# Reading a minibinder's interface with a saposin-like protein

The target is a saposin-like type B region 1 domain-containing protein from the rumen fluke Calicophoron daubneyi.

Target sequence: MNALFAVLFIVVAAQAKPIKTNSNCDLCLETMDKVKNLILGGATEADVLEEVLYFCSKMPLKERCKAKAKDSVKDWVKAKNKFYADEACLRLKACRAC

Its site spans an N-terminal helix, a loop leading into an acidic helix, and the C-terminal region. A 94-residue minibinder meets it with four strands, helices and loops.

Starting binder: DLLEVLRRNGFKVEEVARKEDFVLYEGVARVRGVKFVLRLLYDEKGELVLVNIHKVRNEEDAEIAFRAQNALRLKYGLEVSSDFELFKRRVISQ

Modelled complex:
Amino acid sequence: MNALFAVLFIVVAAQAKPIKTNSNCDLCLETMDKVKNLILGGATEADVLEEVLYFCSKMPLKERCKAKAKDSVKDWVKAKNKFYADEACLRLKACRAC
Amino acid sequence: DLLEVLRRNGFKVEEVARKEDFVLYEGVARVRGVKFVLRLLYDEKGELVLVNIHKVRNEEDAEIAFRAQNALRLKYGLEVSSDFELFKRRVISQ
């Protein structure tokens, strides 16, 4: 059994404390992975922005999310294979840093 | 540090993106025979801020991957996922 297994088992056993969750972050990651597929398939900036603005409309701070999306969409489309959902969701403020 | 632990145990984790305010690493991992891609996002202070799994083969493997993602997130003080169906949808269909 390697050290990764041991670490994972130890953490699971220690989960008696309350566990904080963030479903907005995980929904964002799903959305932005789909957005990457759209970009690789040739979607325009307008198409990508429409998808991201729809996602943003579901967020608690939707106007900030929309503003970040508008600021970022050109760079995302240009990135192609270097687009990462992780970065996009950090930029949209959907995934909070600890 | 998770990056350091992974590298010490022989996992190849490569820097795939770097900007002024973050560094993103990616590597293939295997837990209990389940293979997946692991991405780690570090902020400008070198703190781990996101752990994200993707490219899980099928639904049978997804439970192990889900537990692995949450165990890592919990150990490093990150918020975990409570929605397994969302996880399955995200990691298999991508």

All structures and outcomes here are computed, so experiments might show different effects. Each variant is compared with the template, the best design so far. Substitutions are always in the binder.

## Loops and strands across the site

How would Val80Pro change the interaction with the target?

Prediction: It would strengthen it. Val80, in a loop, makes backbone hydrogen bonds with target Lys20 and Asn22, whereas Pro80 has no steady contact here. Binder Phe11 also leaves target Leu4. These losses do not explain the gain, though proline may stiffen the loop usefully. Pro80 enters the template.

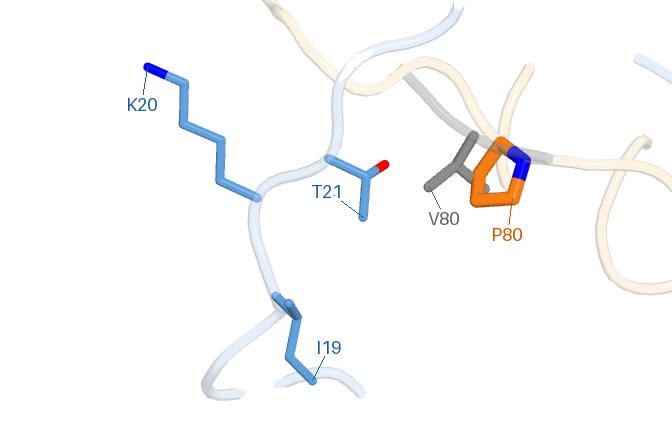
Val80Pro near target Ile19, Lys20 and Thr21, with the old side chain gray, the new one orange and target residues blue. These views use one predicted model apiece and draw its polar contacts as dashes; some don't hold up in repeat predictions, and the text doesn't count them.

What's the likely effect of Ala17Tyr, Tyr76Glu and Ser81Ile?

Prediction: Likely a large loss in binding, with no reliable pose. In the template, Ala17 on strand 1 rests against target Tyr84, loop residue Ser81 hydrogen-bonds to target Asp26, and Tyr76 has no steady partner. Tyrosine may crowd position 17, and isoleucine lacks serine's hydroxyl, but the effects cannot be separated.

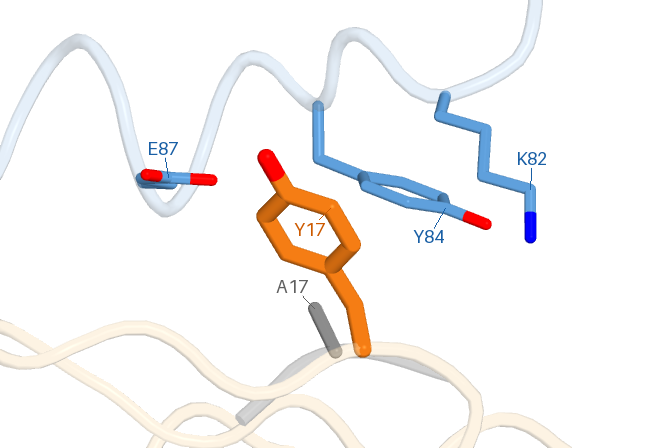
Ala17Tyr, overlaid on the earlier pose, near target Lys82, Tyr84 and Glu87.

Imagine a version that differs from the template only by Leu24Tyr, Val51Phe and Asn52Phe. How would its affinity compare?

Prediction: Much lower affinity, and no dependable placement. Leu24 on strand 2 lies against target Tyr84 and Asp86. On strand 4, Val51 grazes target Cys98, while Asn52 touches target Leu29 and hydrogen-bonds to Asp86. The aromatic rings may be too bulky, and phenylalanine cannot replace that bond.

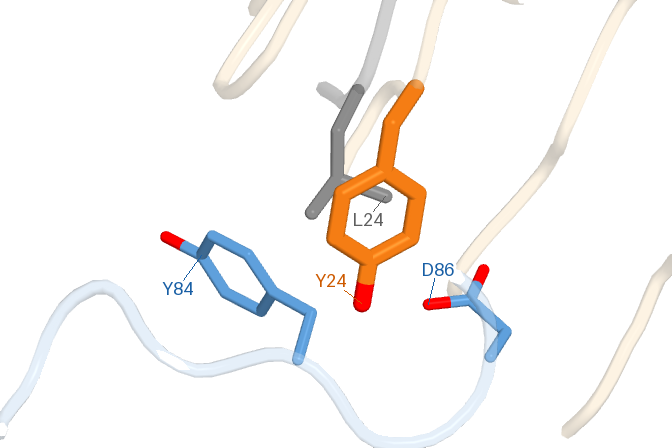
Leu24Tyr beside target Tyr84 and Asp86.

How would Lys19Ile, Val31Glu and Ala68Ser change the interaction?

Prediction: They would weaken it greatly, leaving the pose uncertain. Lys19 on strand 1 forms a salt bridge with target Glu87, despite nearby Arg91. Val31 contacts target Phe9, and Ala68 just reaches target Leu8. The variant removes a paired charge and makes greasy contacts polar; either could matter.

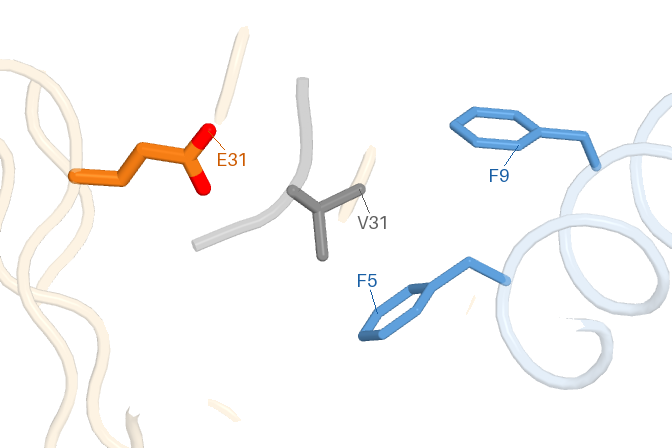
Val31Glu, overlaid on the earlier pose, near target Phe5 and Phe9.

What's the likely effect of Phe11Tyr, Ala71Gly and Tyr76Arg?

Prediction: Likely a large loss in binding, without a settled pose. Loop residue Phe11 touches target Phe5, and Ala71 on helix 2 touches target Leu8. Glycine removes that methyl group and can loosen a helix. Tyr76, without steady target contact, might support the binder's own fold.

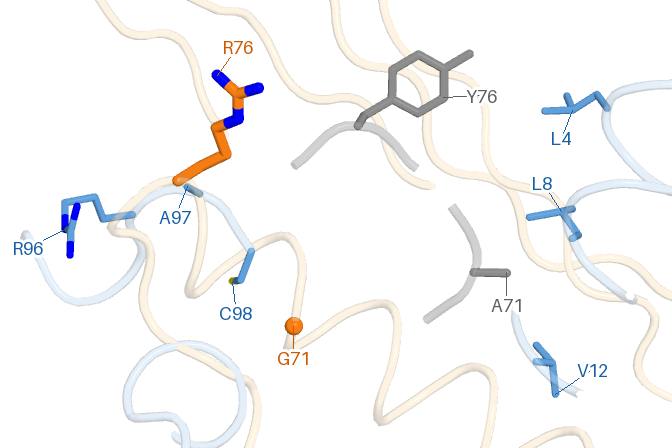
Ala71Gly and Tyr76Arg, overlaid on the earlier pose, with target Leu4, Leu8, Val12 and Arg96 to Cys98.

## The sheet facing target Tyr84 and Asp86

Suppose only Arg39Tyr, Asn52Met and Arg89His are introduced. How would affinity compare?

Prediction: Far lower affinity, with no trustworthy pose. Arg39 on strand 3 forms a salt bridge with target Asp86, which also accepts Asn52's hydrogen bond. Arg89 on helix 3 pairs with target Glu30. Disturbing the partners of both acids at once is a plausible cause.

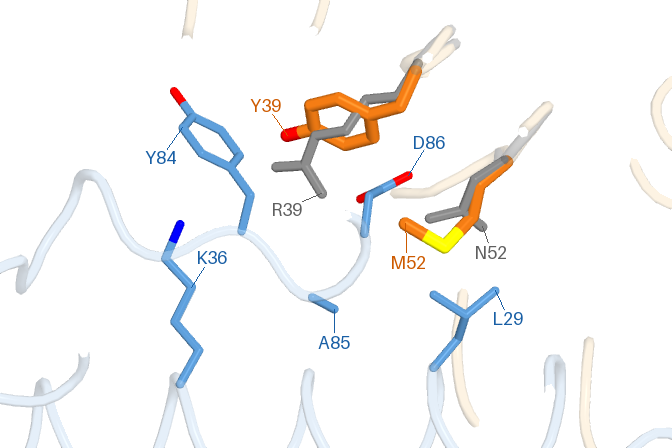
Arg39Tyr and Asn52Met, overlaid on the earlier pose, near target Leu29, Lys36, Tyr84 and Asp86.

How would Arg39His alone change the interaction?

Prediction: It likely wouldn't change it. Histidine still touches target Tyr84 and Asp86, trading the salt bridge for a hydrogen bond, which appears to suffice. As the pose shifts, binder Leu74 gains target Ile19, Phe22 leaves target Leu90, and Val49 loses its backbone bonds to target Ala97 and Cys98. The template keeps Arg39.

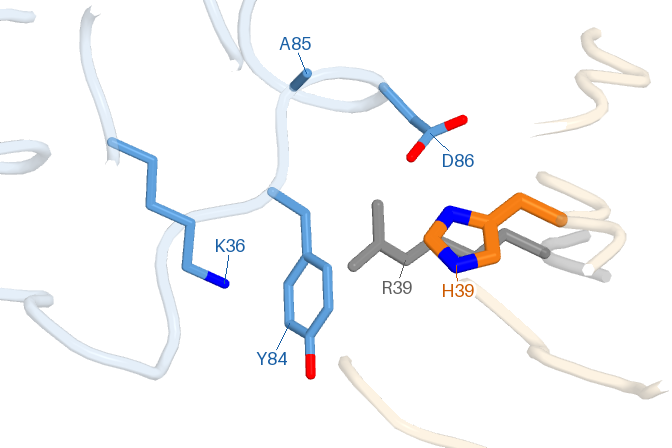
Arg39His among target Lys36, Tyr84, Ala85 and Asp86.

What's the likely effect of Phe22Tyr, Arg39Phe and Asn52Asp?

Prediction: Likely a severe loss in binding, with the pose unresolved. Phe22 on strand 2 covers target Glu87, Leu90 and Arg91, where an added hydroxyl may fit poorly. Phenylalanine at 39 offers target Asp86 no hydrogen bond, and aspartate at 52 could repel it.

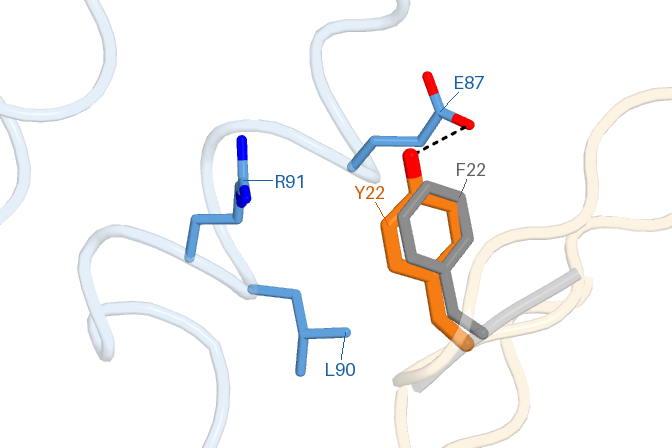
Phe22Tyr beside target Glu87, Leu90 and Arg91.

Picture the template with just Val16Ile, Arg30Glu and Arg39His. How would its affinity compare?

Prediction: Higher affinity. Ile16 keeps valine's contact with target Tyr84, Glu30 brushes target Met1 where arginine had no steady partner, and His39 hydrogen-bonds to target Asp86. Binder Glu79 gains a salt bridge with target Lys20, although bonds to the target's tail are lost. Arg39His was neutral alone, so the other substitutions probably contribute. All three are carried forward.

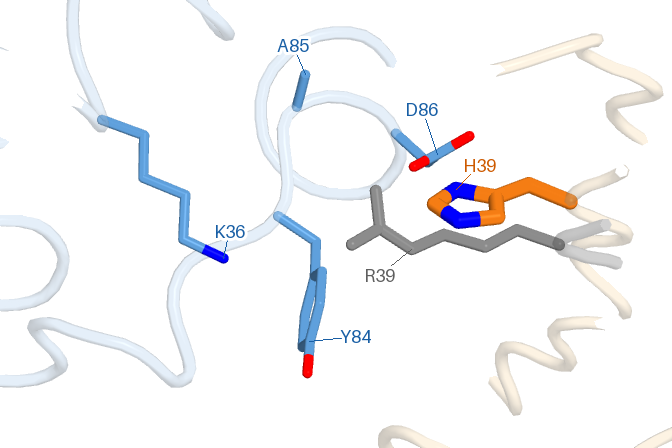
Arg39His in this variant, with target Lys36, Tyr84, Ala85 and Asp86.

How would Ala17Glu change the interaction?

Prediction: It would weaken it greatly. Glutamate keeps alanine's contact with target Tyr84 but brings negative charge close to target Glu87. Farther away, binder Leu74 and Glu79 lose target Ile19 and Lys20. Repulsion is a likely cause, and size may add to it. Ala17 stays.

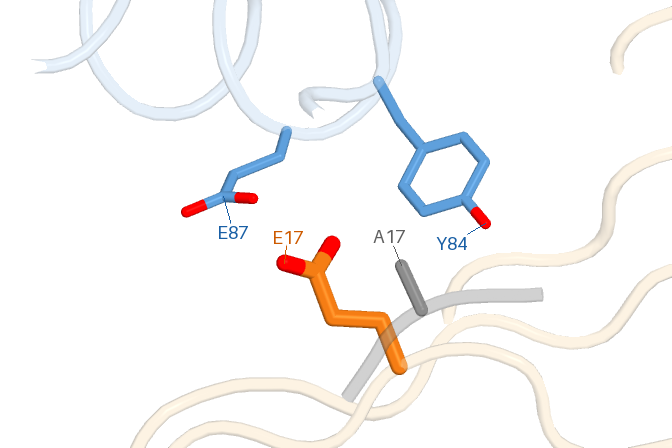
Ala17Glu next to target Tyr84 and Glu87.

## The binder's helices and the target's acidic face

What's the likely effect of Arg73Ile, Leu74Phe and Ser81Ala?

Prediction: Likely a large loss in binding. On helix 2, Ile73 gives up arginine's salt bridge with target Asp26, and Phe74 meets target Val11 instead of Gln15 and Ile19. Ala81 settles against target Cys25. Binder Ser82 gains a hydrogen bond to Asp26, but that apparently cannot offset the losses, which include Glu79's bridge to target Lys20.

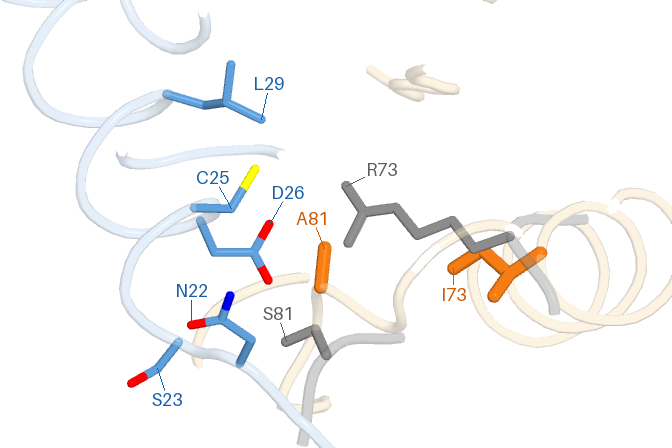
Ser81Ala and Arg73Ile near target Asn22, Ser23, Cys25, Asp26 and Leu29.

Consider a version differing only by Glu30Asp, Arg67Asn and Gln94Leu. How would its affinity compare?

Prediction: Lower affinity. The shorter Asp30 loses a faint contact with target Met1, while Asn67 newly skims target Val12 and Gln15. At the binder's end, Leu94 loses glutamine's hydrogen bond to target Asp33. That is the clearest loss, though it is not tested alone.

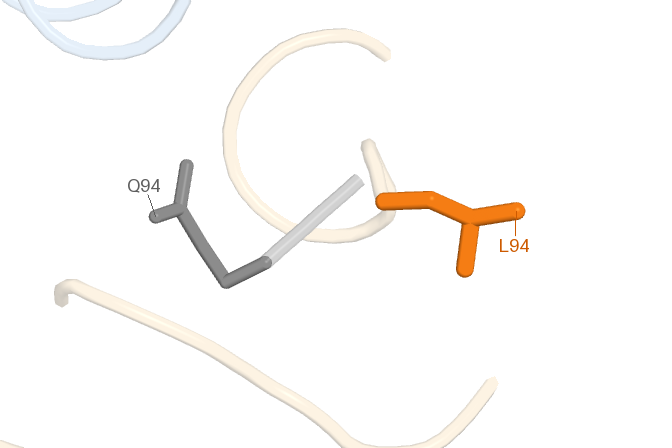
Gln94Leu, with the old binder overlaid on the new pose and no target residue near enough to draw.

How would Val5Leu change the interaction?

Prediction: It likely wouldn't change it. Neither side chain at this helix 1 position steadily touches the target, and binder Arg32 loses target Phe5 at little apparent cost. Val5 is retained.

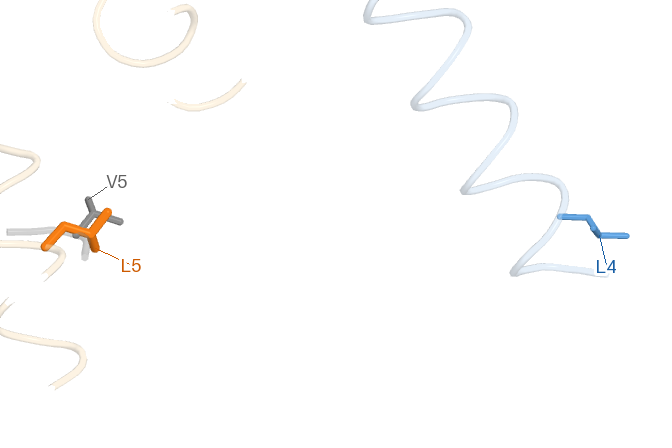
Val5Leu near target Leu4.

## The target's tail and N-terminal helix

What's the likely effect of Val49Met, Leu50Met and Glu79Ile?

Prediction: Likely a gain in binding. On strand 4, Val49 only rested on target Ala97, whereas Met49 makes backbone hydrogen bonds with Ala97 and Cys98. Met50 keeps leucine's contacts with target Asp86 and Cys95 and adds Cys98. Ile79 gives up salt bridges with target Lys20 and Arg96, but lies against Thr21 and Asn22 and bonds to Ala97 through its backbone.

Binder Val51 and Arg73 also gain hydrogen bonds to the Cys98 backbone. A better-held tail seems to outweigh the lost charge pairs, though no single substitution can be credited. All three join the template.

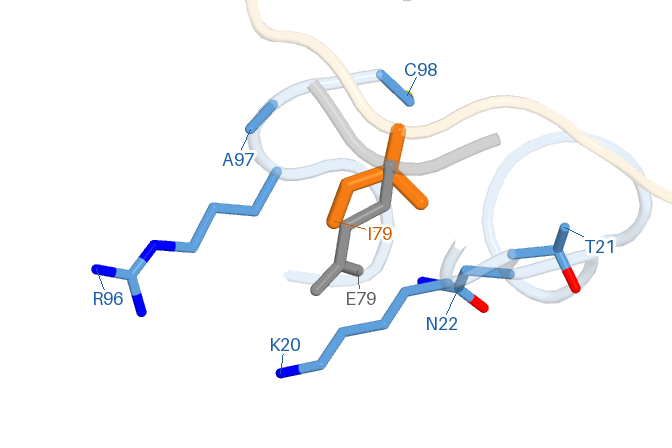
Glu79Ile between target Lys20 to Asn22 and Arg96 to Cys98.

Imagine Ala71Met as the only difference. How would affinity compare?

Prediction: Comparable affinity. Methionine keeps alanine's contact with target Leu8 and extends to Val12, while binder His54 gains a hydrogen bond to target Asp86. There appears to be room here, but little reward for filling it. Ala71 remains.

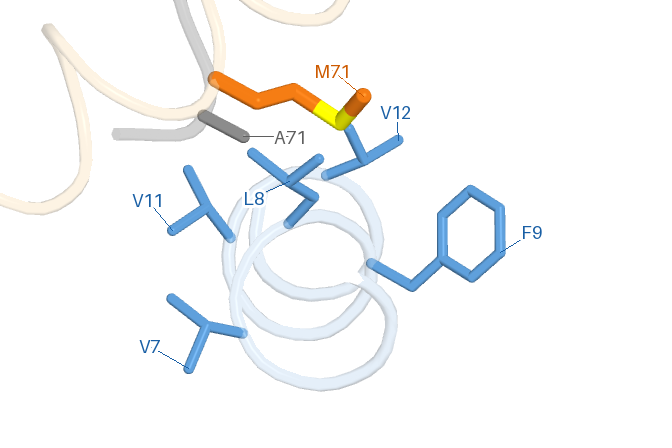
Ala71Met facing target Val7, Leu8, Phe9, Val11 and Val12.

How would Leu6Ala, Arg73Tyr and Leu74Tyr change the interaction?

Prediction: They would weaken it greatly. Ala6 loses a glancing contact with target Leu4. Tyr73 still touches target Cys98, but loses arginine's hydrogen bond there and its salt bridge with Asp26. Tyr74 meets target Ala14 and Gln15 instead of Val11 and Ile19. Binder Met49 and Val51 also lose their bonds to Cys98, suggesting a loosened tail.

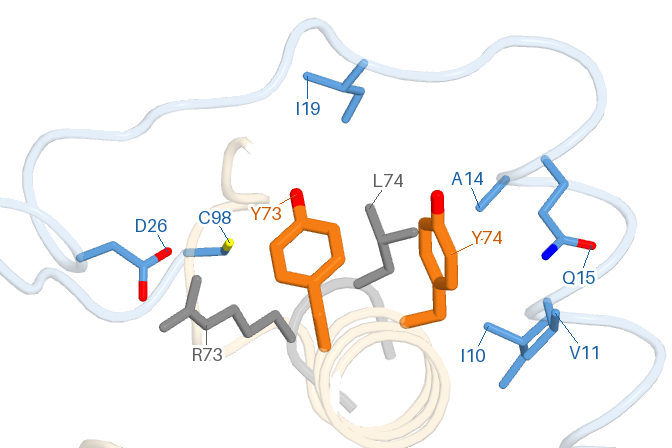
Leu74Tyr and Arg73Tyr with target Val11, Ala14, Gln15, Ile19, Asp26 and Cys98.

What's the likely effect of Leu6Tyr?

Prediction: Likely a loss in binding. Leucine on helix 1 only grazes target Leu4, tyrosine has no steady partner, and binder His54 gains a bond to target Asp86. These contacts do not readily explain the drop. Leu6 stays.

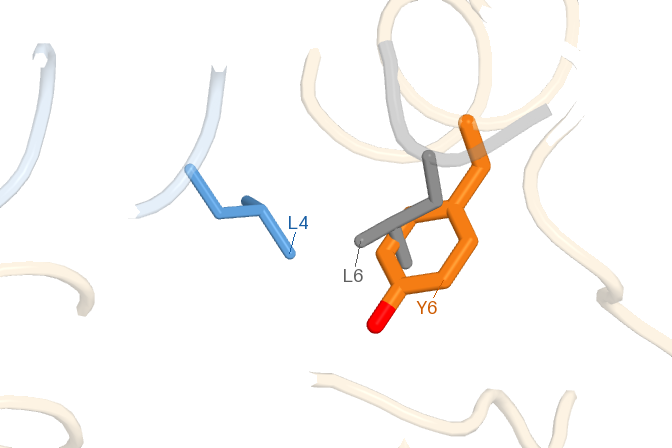
Leu6Tyr near target Leu4.

Take a version with only Asn9Arg, Val31Glu and Leu74Ile. How would its affinity compare?

Prediction: Roughly unchanged affinity. Position 9 has no steady target contact either way, Glu31 loses valine's contact with target Leu4, and Ile74 keeps target Ile19 but not Val11. Val31Glu is tolerated here, so it may not have driven the earlier loss with Lys19Ile and Ala68Ser. The template is unchanged.

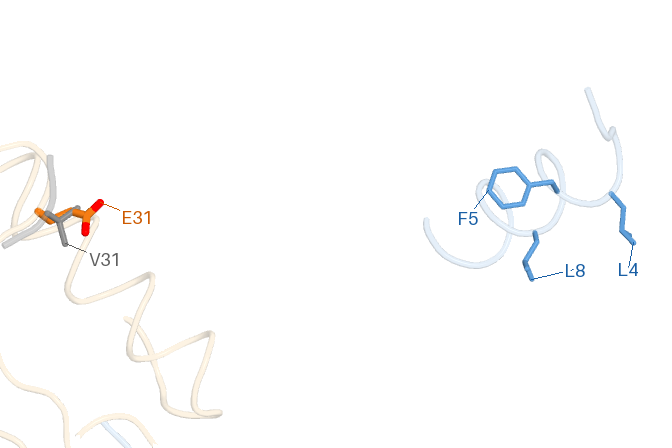
Val31Glu near target Leu4, Phe5 and Leu8.

## The whole interface

The best design carries Val16Ile, Arg30Glu, Arg39His, Val49Met, Leu50Met, Glu79Ile and Val80Pro. It is predicted to bind far better than the start, with a confidently modelled interface. In it, Pro80 touches target Ile19 and makes a backbone hydrogen bond with Asn22.

Final binder: DLLEVLRRNGFKVEEIARKEDFVLYEGVAEVRGVKFVLHLLYDEKGELMMVNIHKVRNEEDAEIAFRAQNALRLKYGLIPSSDFELFKRRVISQ

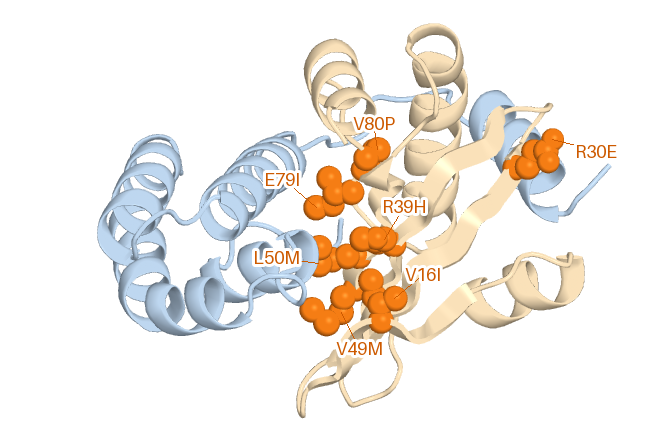
The final complex, with the target pale blue, the binder pale orange and side chains that differ from the start as orange spheres.

The predictions favor polar partners for the target's acids. Target Asp86 is served by Asn52 and by histidine or arginine at 39, Asp26 by Arg73, Ser81 and Arg90, Glu30 by Arg89, Asp33 by Gln94, and Glu87 by Lys19. Most of these were changed only in combinations, if at all, so their individual weights are uncertain.

They also favor holding target Ala97 and Cys98 with backbone hydrogen bonds, as seen with Met49, Met50, Val51 and Ile79 in place, and a proline at 80. Nonpolar side chains suit the packing positions: Ile16, Ala17 and Leu24 on target Tyr84, Phe22 on Leu90, and leucine or isoleucine at 74 on Ile19.

The clearest things to avoid are glutamate at 17, beside target Glu87, and tyrosine at 6. With less certainty, the predictions disfavor replacing Asn52 or Arg73, and putting phenylalanine or tyrosine at 39 or 74.